The target was an ArsR/SmtB family transcription factor from Streptomyces.

Target sequence: MFKTLGDPVRLQLLMQLAERSGAEAAVHELADVGVSLATVSHHLKRLRCIGLIESRRDGRLIYYRLGVGVRAALMQILHQRSQVNVQ

Starting nanobody, numbered sequentially along the chain: QVQLQESGGGLVQAGGSLRLSCAASGSIDRIYRSGWYRQAPGKLRELVAAINSRGRTRYADSVKGRFTISRDNAKNTVYLQMNSLKAEDTAVYYCNAFLRSGGELGLYWGQGTQVTVSS

All structures and binding outcomes here were predicted by computation, and none was measured.

## Mutant 1: Arg58Ser

The binder's Arg58, in CDR2, lay against the target's Arg20, bringing like charges together. The bottom line on Arg58Ser was that predicted binding was essentially unaffected. Ser58 made no lasting contact, while the binder's Arg30 gained a salt bridge to the target's Asp32. Relief of repulsion may have been offset by lost packing. The starting design remained the parent sequence, the best so far and the basis for the next change.

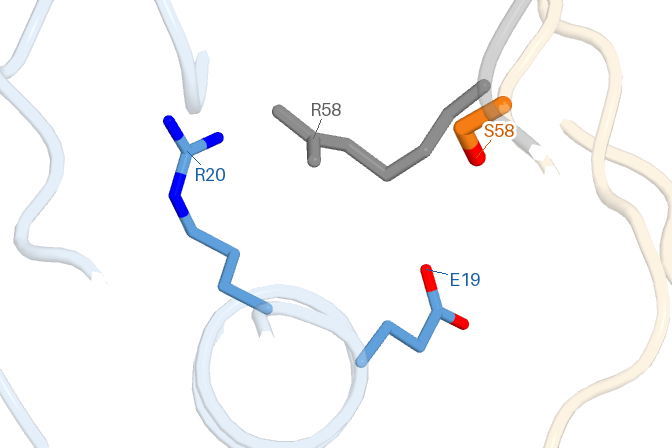
Arg58Ser near the target's Glu19 and Arg20, with the old side chain gray, the new one orange and target residues blue. These views use one predicted model apiece and draw its polar contacts as dashes; the text counts only contacts that most of the models share.

## Mutant 2: Arg33Gln

In CDR1, Arg33 rested against the target's Gln16 and formed a salt bridge with its Glu19. Taken on its own, Arg33Gln appeared to disfavor predicted binding strongly, and it was discarded. The mutant could not be placed reliably on the target. Glutamine is shorter than arginine and uncharged, so loss of the salt bridge was a likely cause.

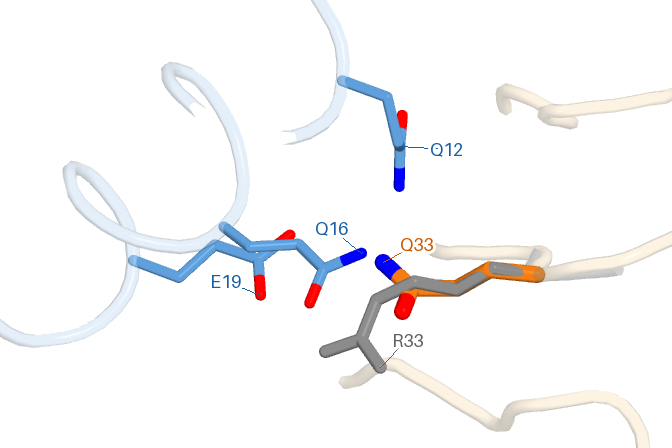
Arg33Gln laid onto the parent's pose, with the target's Gln12, Gln16 and Glu19.

## Mutant 3: Asn96Arg

Asn96, at the base of CDR3, only grazed the target's Met15. After Asn96Arg, the binder showed a predicted gain in affinity over the parent sequence, and the change was kept. Arg96 lay along Met15, hydrogen-bonded to the target's Gln12 and formed a salt bridge with its Glu19. The binder's Tyr37 and Leu107 also gained packing against Glu19 and Gln12, respectively. Arginine probably suited this site because its long aliphatic stem could cover methionine while its charged tip reached polar partners.

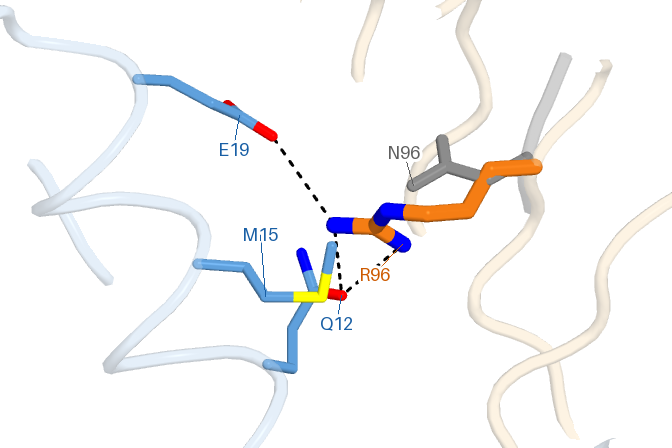
Asn96Arg with the target's Gln12, Met15 and Glu19.

## Mutant 4: Arg54Ser

Arg54, in CDR2, made only marginal contact with the target's Asp32. The Arg54Ser mutant looked, in the prediction, like neither a better nor a worse binder than the parent sequence, and it was not kept. Ser54 was similarly peripheral, and the binder's Tyr37 lost its packing against the target's Glu19. A nearby opposite charge apparently added little without a steady pairing.

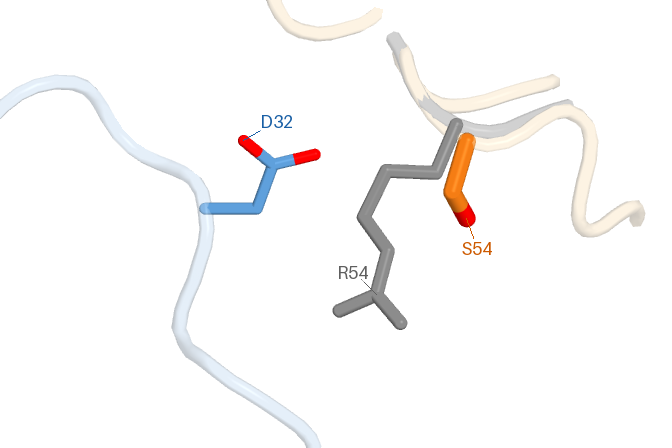
Arg54Ser beside the target's Asp32.

## Mutant 5: Phe98Ile

Phe98, in CDR3, nestled against a largely nonpolar target patch formed by Pro8, Val9, Gln12 and Val33. The predicted affinity conferred by Phe98Ile trailed that of the parent sequence by a wide margin, and the change was dropped. No dependable binding arrangement emerged. Isoleucine is also hydrophobic, but its shorter, branched side chain probably could not span the patch as a flat ring did.

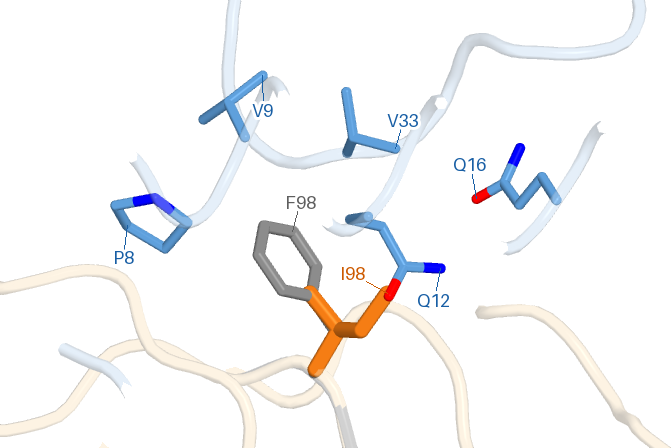
Phe98Ile laid onto the parent's pose, with the target's Pro8, Val9, Gln12, Gln16 and Val33.

## Mutant 6: Arg30Ile + Arg96Asn

Arg30, in CDR1, skimmed the target's Asp32, while Arg96 engaged its Gln12, Met15 and Glu19. The bottom line on Arg30Ile + Arg96Asn was poorer predicted binding, so the parent sequence stood. Ile30 had no stable partner, and Asn96 hardly reached Met15. The binder's Tyr32, Tyr37 and Leu107 also lost some packing. Undoing the gain of mutant 3 was the likely cause, although the effect of Ile30 was not isolated.

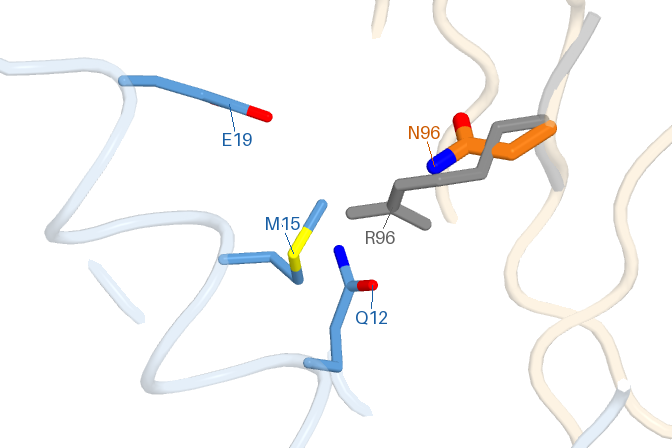
Arg96Asn with the target's Gln12, Met15 and Glu19.

## Mutant 7: Ser53Arg + Glu104Arg

Ser53, in CDR2, hydrogen-bonded to the target's Asp32, and Glu104, in CDR3, brushed its Gln87. Taken as a pair, Ser53Arg + Glu104Arg appeared to favor predicted binding, and both entered the parent sequence. Arg53 formed a salt bridge with Asp32, whereas Arg104 remained at the fringe of Gln87. The binder's Tyr37 lost its packing against the target's Glu19. The new charge pair offered a plausible explanation, but neither change was tested alone, so the credit could not be divided.

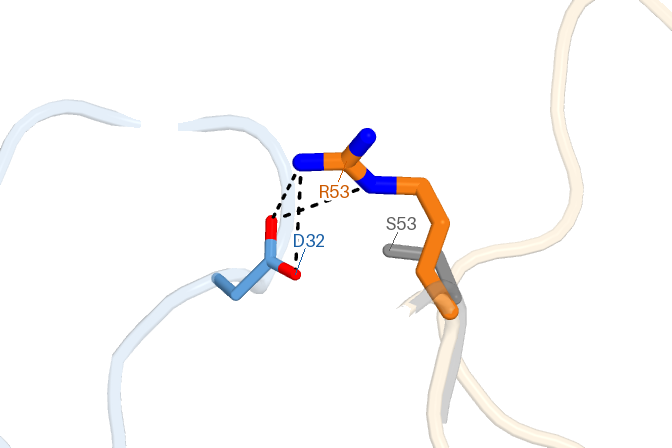
Ser53Arg beside the target's Asp32.

## Mutant 8: Arg58Asp

The binder's Arg58 now lay against the target's Glu19 and Arg20, still close to the latter's positive charge. After Arg58Asp, the binder was expected to gain affinity over the parent sequence, and the change was carried forward. Asp58 made only slight contact with either residue. The binder's Tyr32 gained packing against the target's Asp32, and Tyr37 against its Met75, although the binder's Arg56 now approached Arg20.

Serine at position 58 had made no difference in an earlier background, so removing the positive charge was perhaps not the whole explanation. A negative charge near Arg20 may have helped even without a salt bridge.

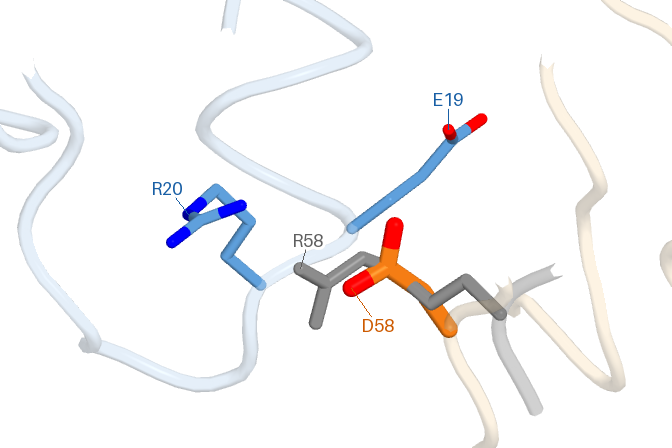
Arg58Asp near the target's Glu19 and Arg20.

## Mutant 9: Asp58Arg + Arg96Asn

Asp58 sat at the edge of the target's Glu19 and Arg20, and Arg96 linked its Gln12, Met15 and Glu19. The Asp58Arg + Arg96Asn mutant looked like a worse binder than the parent sequence in the prediction, and it was set aside. Arg58 again crowded Arg20, and Asn96 lost the hydrogen bond and salt bridge. The binder's Arg33 gained a hydrogen bond to the target's Gln16, but Tyr32, Tyr37 and Leu44 each lost packing. The result was consistent with reversing two individually favorable changes.

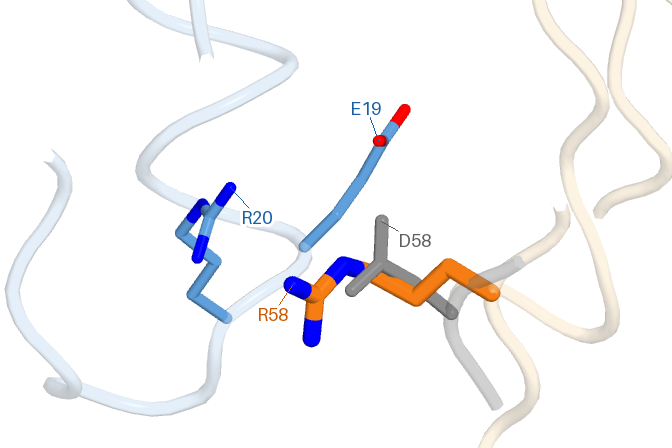
Asp58Arg near the target's Glu19 and Arg20.

## Mutant 10: Phe98Leu

The ring of the binder's Phe98 covered the target's Pro8, Val9, Gln12 and Val33. The computed affinity conferred by Phe98Leu fell far below that of the parent sequence, which was retained. Leu98 held only Val33. The binder's Arg54 moved against the target's Asp32, while Tyr32 and Tyr37 lost packing. As with isoleucine, hydrophobicity alone seemed insufficient without the ring's breadth.

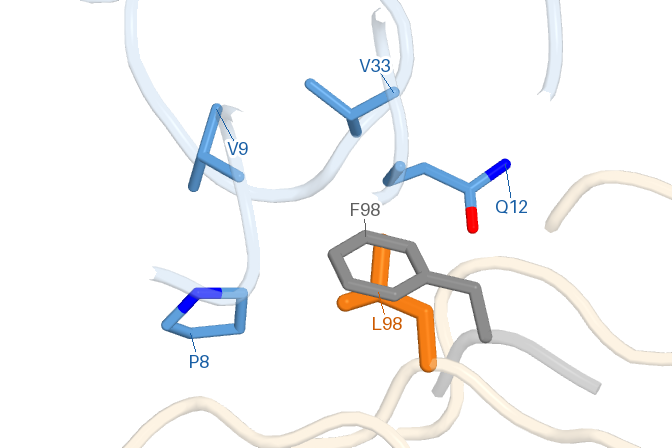
Phe98Leu with the target's Pro8, Val9, Gln12 and Val33.

## Mutant 11: Phe98Asp

This change put a small acid in place of the ring that lay over the target's Pro8, Val9, Gln12 and Val33. The bottom line on Phe98Asp was poorer predicted binding, though the loss was smaller than with isoleucine or leucine. It was not adopted.

Asp98 touched only Gln12, to which it hydrogen-bonded. The binder's Asp58 and Arg100 gained hydrogen bonds to the target backbone at Ser21 and Val33, respectively, while Arg33, Arg45 and Leu105 lost packing. The new polar contacts may have partly compensated for uncovering the nonpolar patch.

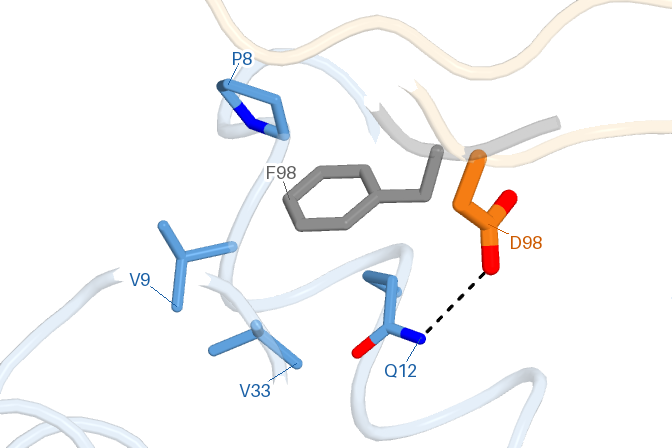
Phe98Asp with the target's Pro8, Val9, Gln12 and Val33.

## Mutant 12: Tyr59Met

Tyr59, in CDR2, had only a glancing contact with the target's Ser21. Taken on its own, Tyr59Met appeared to be neutral for predicted binding, and the parent sequence kept tyrosine. Met59 was just as marginal, suggesting that this position contributed little to the interface.

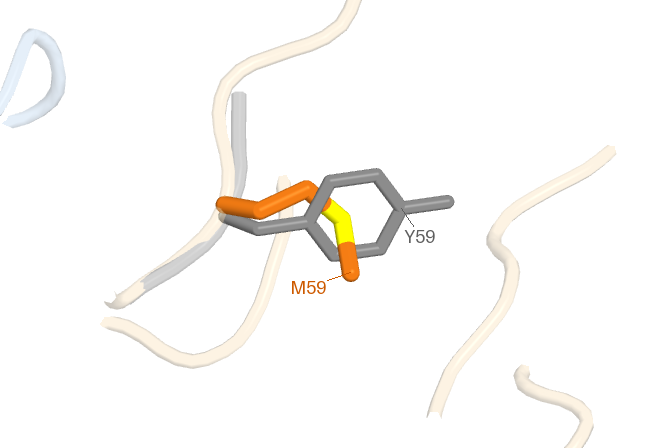
Tyr59Met, with no target residue close enough to be drawn.

## Mutant 13: Leu105Phe

Leu105, in CDR3, rested against Gly34 in a target loop. After Leu105Phe, the binder showed a large predicted loss in affinity relative to the parent sequence, and the change was rejected. Phe105 lay against the target's Val9 and Val35 instead. The binder's Asn52 gained hydrogen bonds to the target's Asp32, but Arg53 lost its salt bridge there, and Tyr32 and Tyr37 lost packing. The bulkier ring may have shifted the binder against this loop, disturbing contacts well beyond position 105.

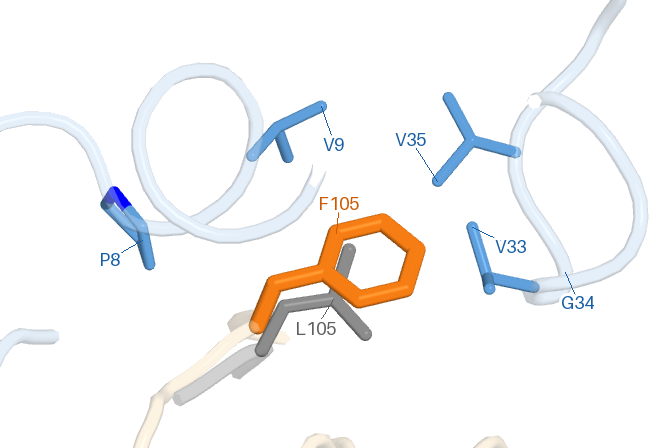
Leu105Phe with the target's Pro8, Val9, Val33, Gly34 and Val35.

## Mutant 14: Phe98Lys + Leu107Gly

Both positions lay in CDR3. Phe98 covered the target's patch around Val9, while Leu107 touched its Leu11 and made a backbone hydrogen bond with its Val86. The Phe98Lys + Leu107Gly mutant was predicted to be a much worse binder than the parent sequence and went no further. Its position on the target was too uncertain to assign contacts. Lysine brought charge to a mostly nonpolar patch, and glycine removed a hydrophobic side chain and probably loosened the backbone. Either could have contributed.

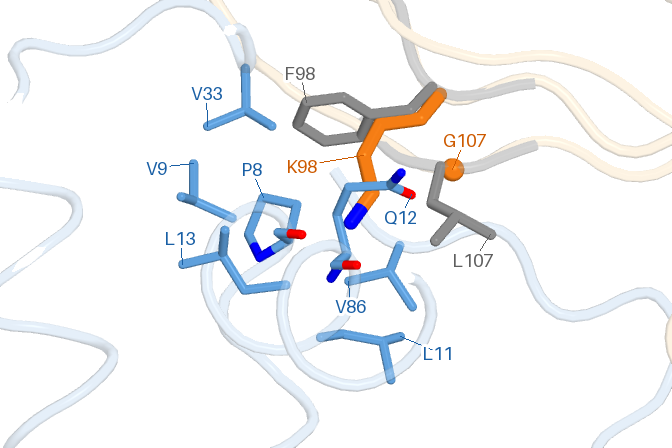
Phe98Lys + Leu107Gly laid onto the parent's pose, with the target's Pro8, Val9, Leu11, Gln12, Leu13, Val33 and Val86.

## Mutant 15: Leu105Asn

Here the binder's leucine against the target's Gly34 gave way to a polar residue of similar size. The expected affinity conferred by Leu105Asn trailed far behind that of the parent sequence, so leucine stayed. Asn105 hovered near the target's Pro8, Val9, Val33 to Val35, Val86 and Gln87 without engaging them firmly. An amide was probably ill suited to these mostly nonpolar surroundings. Together with the phenylalanine result, this suggested that both size and hydrophobicity mattered.

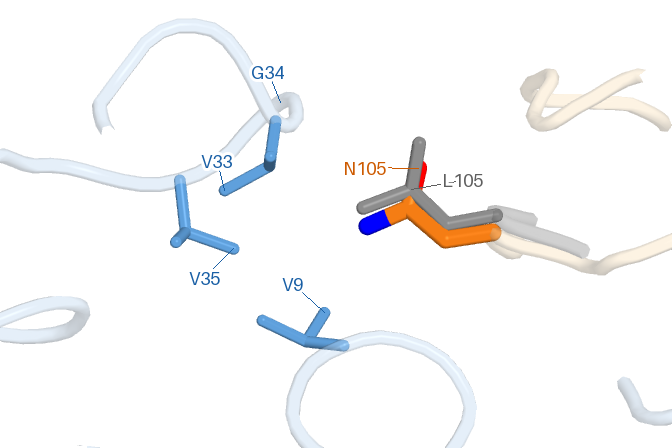
Leu105Asn with the target's Val9, Val33, Gly34 and Val35.

## Mutant 16: Arg33Tyr + Arg53Asn

The binder's Arg33 lay against the target's Gln16 and paired with its Glu19, while Arg53 paired with its Asp32. The bottom line on Arg33Tyr + Arg53Asn was much poorer predicted binding, and neither change was kept. The prediction yielded no trustworthy complex. Neutral side chains could sustain neither salt bridge. Mutant 2 suggested that losing Arg33 might have been enough, leaving the cost of Asn53 unknown.

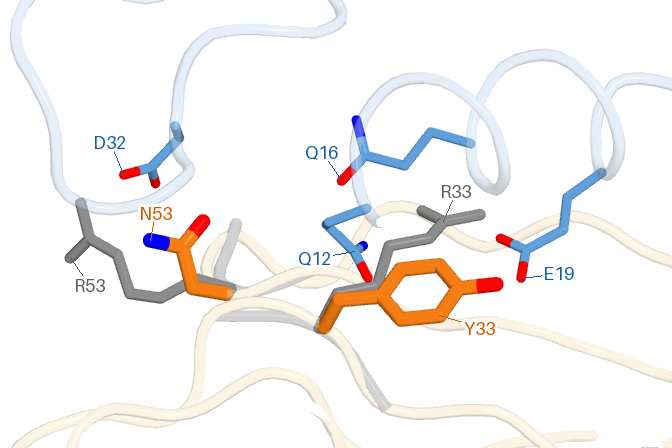
Arg33Tyr + Arg53Asn laid onto the parent's pose, with the target's Gln12, Gln16, Glu19 and Asp32.

## What the target favored

The best design was mutant 8, which carried Ser53Arg + Arg58Asp + Asn96Arg + Glu104Arg. It was predicted to bind far better than the starting design, with a confidently modelled interface.

Final sequence: QVQLQESGGGLVQAGGSLRLSCAASGSIDRIYRSGWYRQAPGKLRELVAAINRRGRTDYADSVKGRFTISRDNAKNTVYLQMNSLKAEDTAVYYCRAFLRSGGRLGLYWGQGTQVTVSS

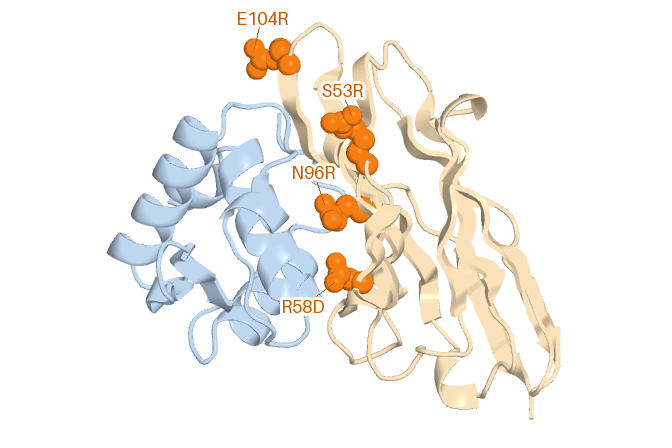
The whole final complex, with the target pale blue, the binder pale orange and side chains that differ from the start as orange spheres.

The predictions favored long, positive side chains directed at the target's acids. Binder Arg33 and Arg96 both paired with Glu19, and Arg96 also engaged Gln12 and Met15. Arg53 paired with the target's Asp32, although its benefit was seen only together with Arg104. Near the target's Arg20, the preference reversed, and aspartate was favored at binder position 58.

At nonpolar sites, the predictions favored particular shapes: phenylalanine at binder position 98, over the target's Pro8, Val9 and Val33, and leucine at 105, against its Gly34. The binder's Leu107 and framework residues Tyr37, Gln39, Leu44 and Trp109 extended the modelled interface to the target's Leu11, Met15 and C-terminal region, but none was varied alone. Binder positions 54 and 59 tolerated the changes tried.

The predictions argued against removing the positive charge at binder position 33 or 96, returning arginine to 58, replacing the ring at 98 with an aliphatic or charged side chain, and making 105 bulkier or polar.